Mutations in a nanobody directed at an Erwinia typographi cupredoxin-like protein

The target is the EfeO-type cupredoxin-like domain-containing protein of Erwinia typographi.

Target sequence: MPITLTDSGFLPNELTAFAGKKLNIRMTNISSRVAELESYDMKFEKITPQGKTVSVFAGPLRPGKYRFFDDYSLSGYSGWLTVREE

Starting nanobody, numbered sequentially like the target: QVQLVESGGGSVQAGGSLRLSCAASGRTSSISVMAWFRQAPGKERENVAVIDIGSGSAYYAESVKGRFTISRDNAKNTVYLQMNSLKPEDTAVYYCAAVPLDPDYEYDDDDNVYWGQGTQVTVSS

All structures and binding outcomes here are computed predictions, unsupported by experimental measurement.

The first round pairs Y107R with D108Y in the nanobody's CDR3, and predicted affinity is essentially unchanged. Neither the starting design nor the variant can be placed reliably on the target, so contacts offer no explanation. The starting design remains the baseline.

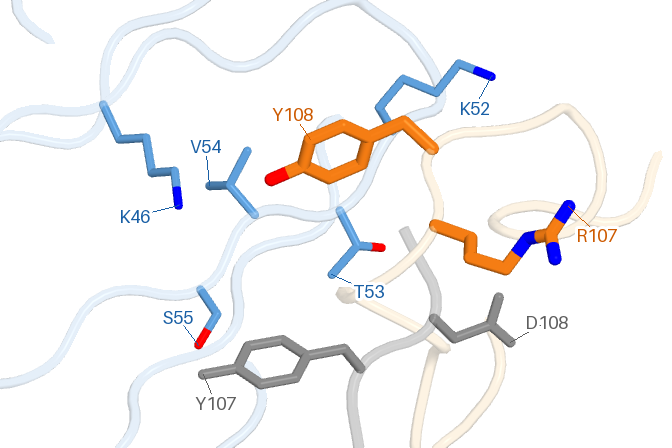
Y107R and D108Y near target Lys46, Lys52 and Thr53, with the old binder overlaid on the new pose, old side chains gray, new ones orange and target residues blue. These views use one predicted model apiece and draw its polar contacts as dashes; the discussion ignores those that don't recur across predictions.

Combining V50L in CDR2 with Y107Q is predicted to diminish binding. The pose is still uncertain, and neither mutation can be singled out.

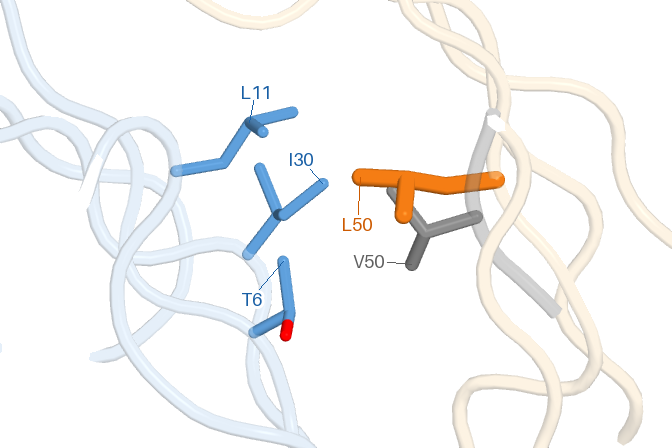
V50L beside target Thr6, Leu11 and Ile30.

Y107N alone is favored by the calculation and becomes the baseline. The nanobody now takes a defined pose, yet Asn107 makes no consistent contact with the target, so the benefit may be indirect, perhaps through loop shape.

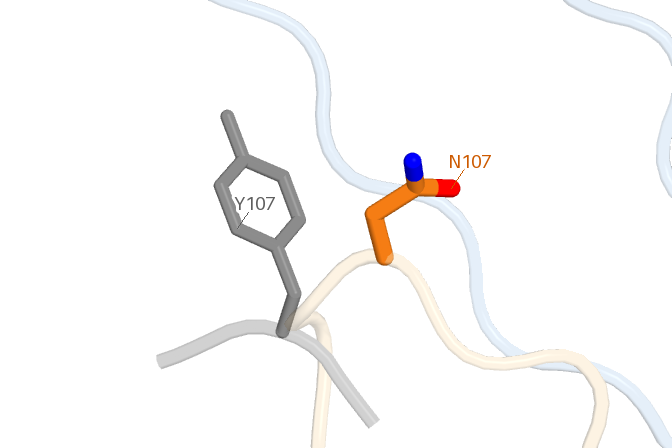
Y107N, with the old binder overlaid on the new pose and no target residue near enough to draw.

With V113Q in CDR3, predicted affinity is lower. Val113 rests against target Ile30 and Gly51, whereas the variant has no reliable pose. A longer, polar side chain probably suits this nonpolar spot poorly.

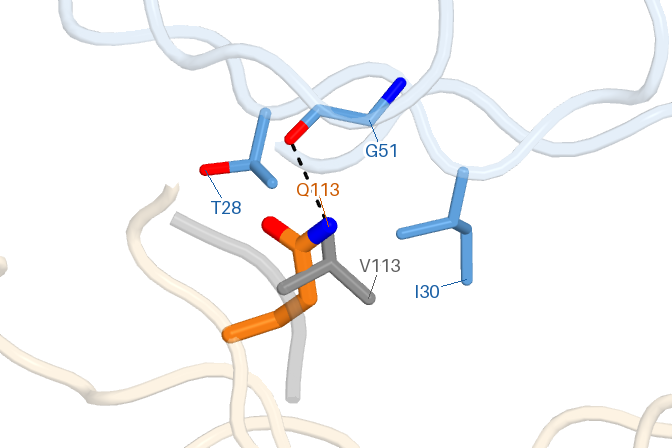
V113Q beside target Thr28, Ile30 and Gly51.

The CDR3 pair V99I and D111E is expected to reduce affinity sharply. In the baseline, Val99 lies against target Thr28 and Ile30, while Asp111 grazes Gly51 and Lys52. Each mutation adds just one carbon, yet the pose becomes uncertain, suggesting little spare room at one or both sites.

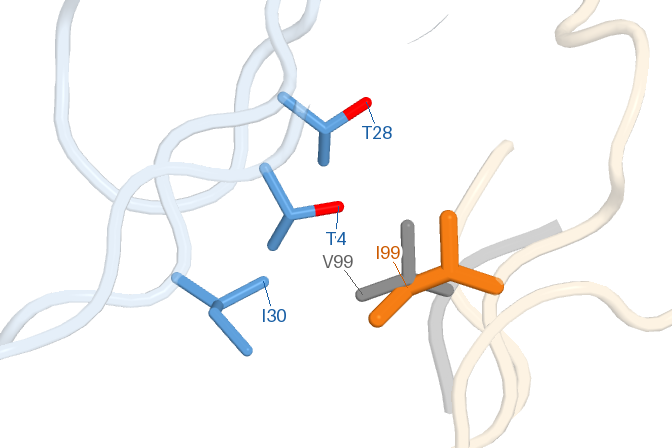
V99I beside target Thr4, Thr28 and Ile30.

P103H with D111Y, also in CDR3, underperforms badly in silico. Pro103 had leaned on target Thr53 and Asp111 had skimmed Gly51 and Lys52, but no dependable pose remains. This round and the previous one both enlarge residue 111, though neither isolates it.

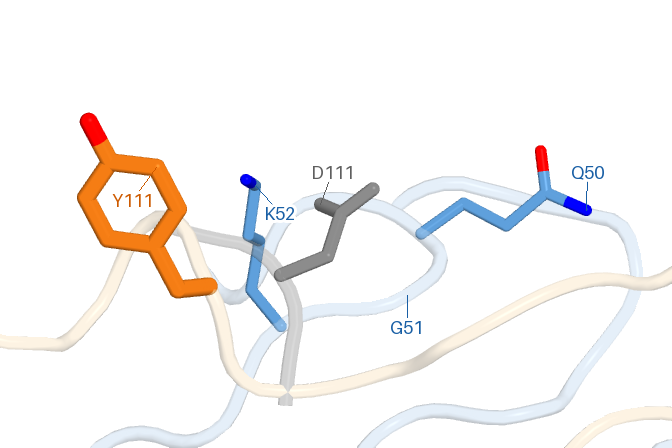
D111Y beside target Gln50, Gly51 and Lys52.

Replacing two CDR3 prolines, through P100A and P103E, is predicted to boost binding. Position 100 has no lasting target contact either way, while position 103 trades target Thr53 for a glancing approach to Arg26. The pose shifts: binder Leu101 settles against Pro2 and Thr53, and Asp110 against Lys52. Meanwhile, binder Val99 leaves Ile30, Tyr105 leaves Ser55, and Asp102 loses its salt bridge to Arg26. Proline restricts the backbone, so the loop may now be freer to refit. Both mutations enter the baseline.

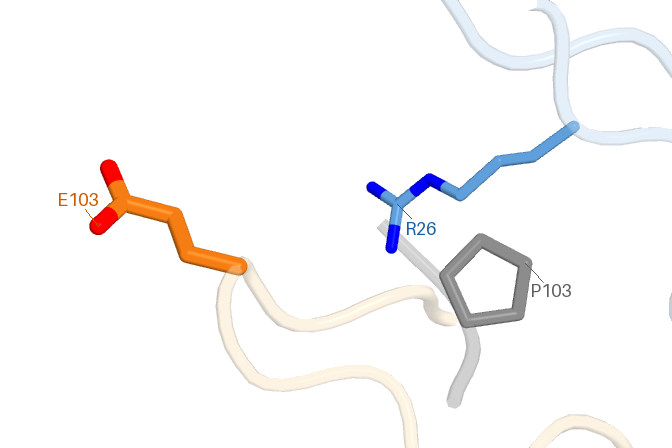
P103E near target Arg26, with the old binder overlaid on the new pose.

D52N in CDR2 together with L101F in CDR3 is strongly disfavored by the calculation. Asn52 sits against target Leu11, which Asp52 only brushed, but Phe101 keeps none of leucine's contacts with Pro2, Arg26 and Thr53. Binder Asp110 also loses its salt bridge to Lys52. The ring may fit poorly, although D52N could contribute.

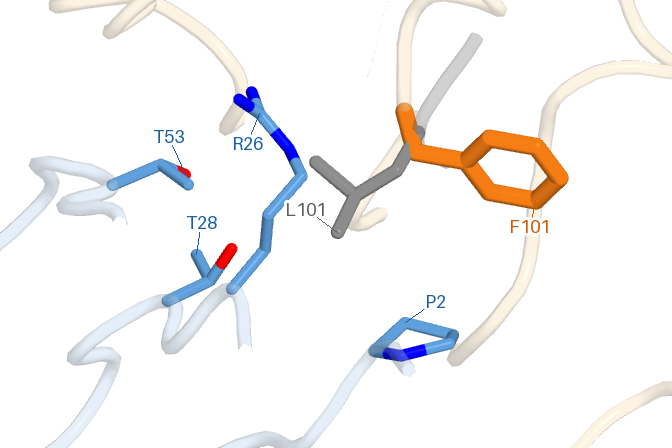
L101F near target Pro2, Arg26, Thr28 and Thr53.

Predicted affinity is much lower with S32Y in CDR1 and Y59W in CDR2. Binder Ser32 hardly reached target Thr4, whereas Tyr32 hydrogen-bonds to it and meets Pro2. However, Trp59 keeps only Ser8 of tyrosine's two partners, Ser8 and Leu11, and binder Leu101 parts from Thr53. Losing nonpolar contact with Leu11 may outweigh the new bond.

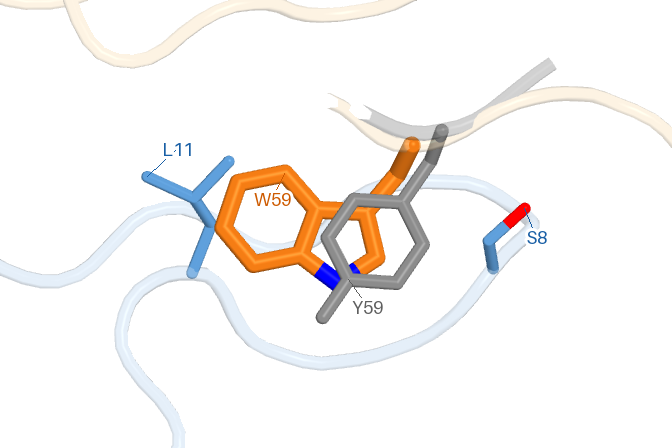
Y59W beside target Ser8 and Leu11.

L101R underperforms in silico. Arginine gives up leucine's contacts with target Pro2, Arg26 and Thr53, plausibly because it brings a positive charge near Arg26. Binder Asp110 releases Lys52 and Tyr59 leaves Ser8, and new backbone hydrogen bonds from Asn47 and Tyr60 to target Asp7 and Ser8 apparently do not compensate.

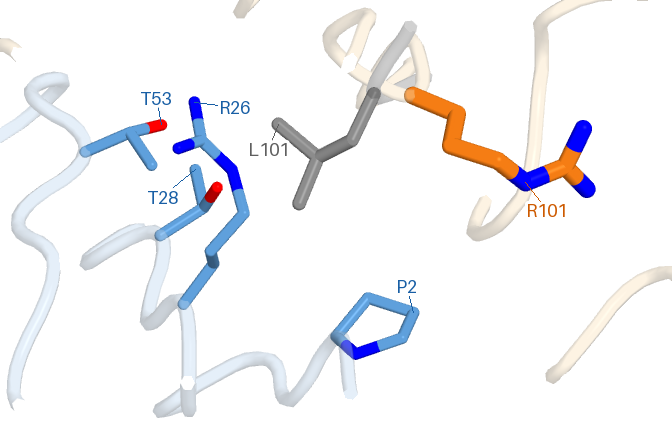
L101R near target Pro2, Arg26, Thr28 and Thr53.

D109S in CDR3 leaves predicted binding about level. Asp109 only skirts target Thr53, while Ser109 forms a backbone-to-backbone hydrogen bond with it. Binder Asp102 regains its Arg26 salt bridge, and Asp52 and Tyr59 add contacts with Leu11 and Phe10, but Leu101 loses Thr53. The contacts do not explain why these gains bring no advantage, and the baseline stays.

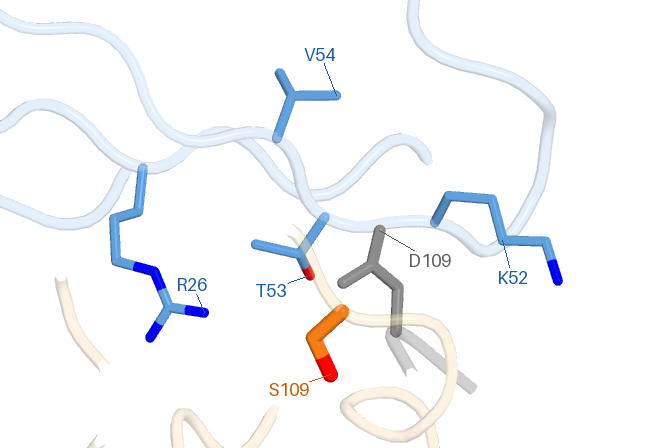
D109S beside target Arg26, Lys52, Thr53 and Val54.

S32G is expected to reduce affinity. Glycine removes the faint contact with target Thr4 and may loosen CDR1. Binder Val50 moves from Leu11 to Ile30 and Leu101 loses Thr53, while Asn47 and Asn112 gain hydrogen bonds to target Ser32 and Thr28. The cost may lie in this rearrangement.

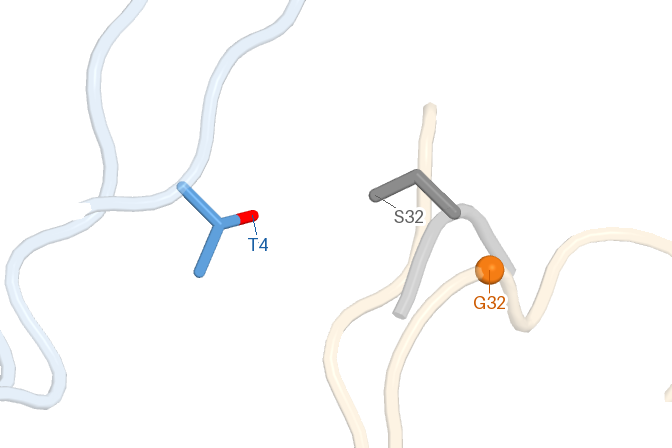
S32G near target Thr4.

The calculation disfavors V113Y. Tyrosine keeps valine's contact with target Ile30 and adds Gly51, and binder Tyr105 gains a backbone hydrogen bond to Arg26, so the contacts do not account for the decline. Taken with V113Q, it suggests that this site prefers a compact, nonpolar side chain.

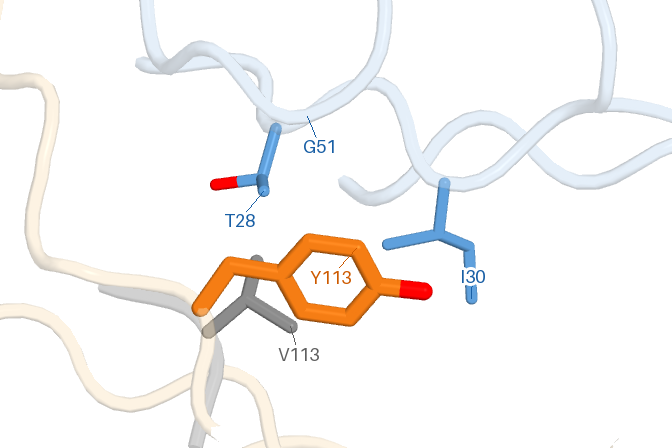
V113Y beside target Thr28, Ile30 and Gly51.

L101D with N107Y, a return to the original tyrosine, is predicted to boost binding greatly. Where leucine touched target Pro2, Arg26 and Thr53, Asp101 concentrates on Arg26, lying against it and forming a salt bridge. Tyr107 hydrogen-bonds to Arg26 through its backbone, a contact Asn107 lacked, and binder Tyr105 does likewise. Binder Val99 returns to Ile30 and Glu106 reaches Phe57. Charge pairing is a plausible reason, consistent with the poorer results for arginine and phenylalanine at 101, but the two mutations cannot be separated. Both join the baseline. Since removing Tyr107 helped earlier, its value seems to depend on the surrounding loop.

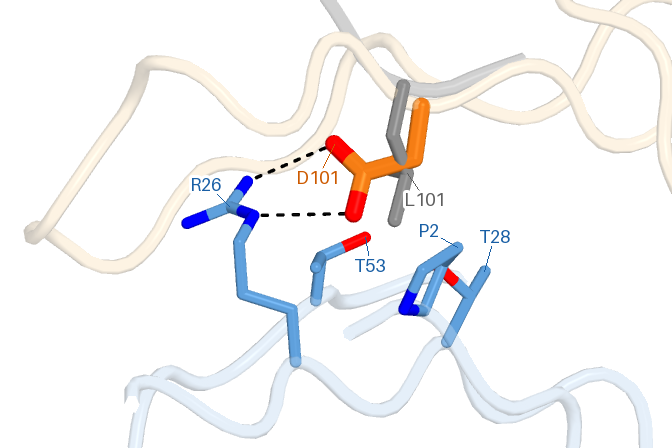
L101D near target Pro2, Arg26, Thr28 and Thr53.

D102N in CDR3 makes no appreciable difference to predicted affinity and is not retained. Asp102 is only marginally in contact with target Arg26, and Asn102 forms a backbone hydrogen bond to it. The charge here appears dispensable, perhaps because other acidic residues already engage that arginine.

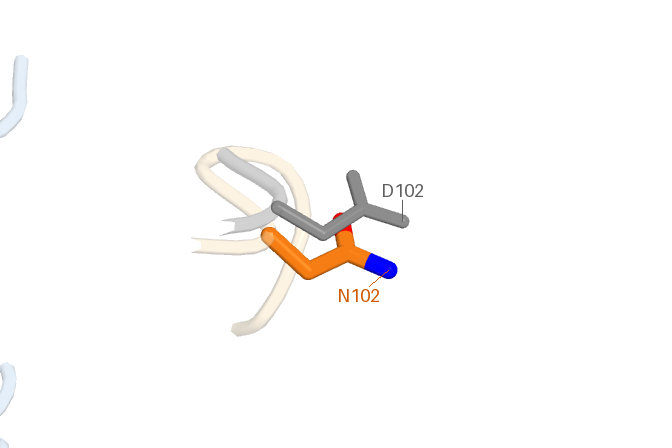
D102N, with no target residue near enough to draw.

D108G is expected to reduce affinity severely. Asp108 forms a salt bridge with target Lys46, lies against Val54 and hydrogen-bonds to the Ser55 backbone, whereas glycine merely grazes Arg26 and Thr53. Binder Val113 gains Gly51, but Tyr105 and Tyr107 lose backbone bonds to Asn24 and Arg26, respectively, and Asp109 loses its Arg26 salt bridge. Asp108 therefore seems to anchor the loop in this pose, a role that would not have shown when it was mutated in the uncertainly placed starting design.

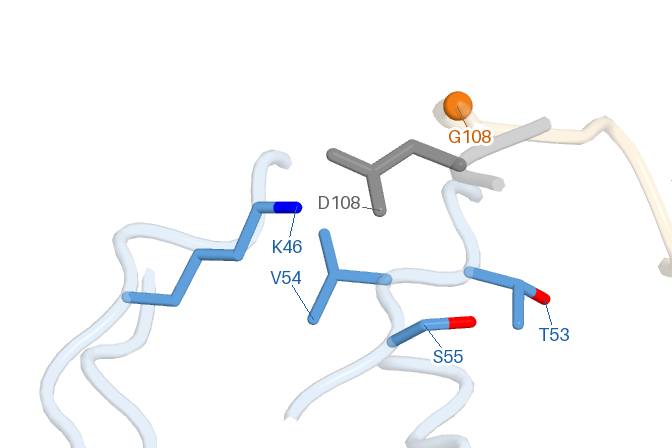
D108G near target Lys46, Thr53, Val54 and Ser55.

The best design is thus the one from round 14, which differs from the start by P100A, L101D and P103E. It has a confidently modelled interface and far higher predicted affinity.

Final sequence: QVQLVESGGGSVQAGGSLRLSCAASGRTSSISVMAWFRQAPGKERENVAVIDIGSGSAYYAESVKGRFTISRDNAKNTVYLQMNSLKPEDTAVYYCAAVADDEDYEYDDDDNVYWGQGTQVTVSS

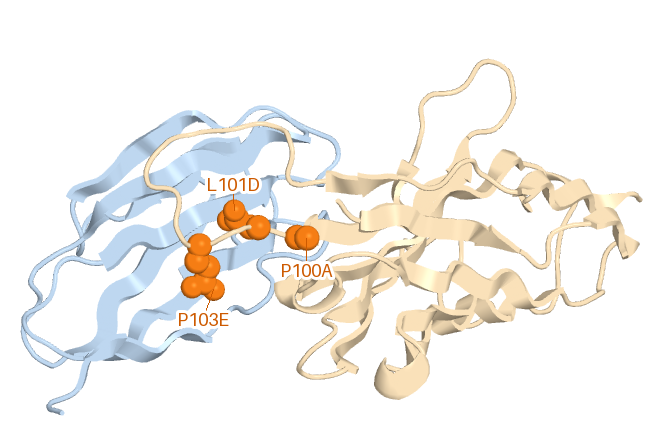
The final complex, with the target pale blue, the binder pale orange and side chains that differ from the start as orange spheres.

The predictions favor an acidic CDR3 laid across the target's strands, with carboxylates meeting its basic residues: binder Asp101 and Asp109 at Arg26, Asp108 at Lys46, and Asp110 at Lys52. Hydrogen bonds from the backbones of binder Tyr105, Tyr107 and Asp109, and from Asn112, secure the loop along target Asn24, Arg26 and Thr53. Beside this polar region, the modelled interface uses compact valines at binder positions 33, 50, 99 and 113, together with Phe37 and Tyr59, to cover target Leu11, Ile30 and nearby threonines.

The calculations argue against stripping the side chain from Asp108 or binder Ser32, placing a positive charge at 101, or putting glutamine or tyrosine at 113. Larger residues at 59, 99, 101 and 111 are also suspect, though that evidence comes mostly from paired mutations. Additional contacts alone do not reliably raise predicted affinity; the favored design matches the target's charges while keeping its nonpolar contacts snug.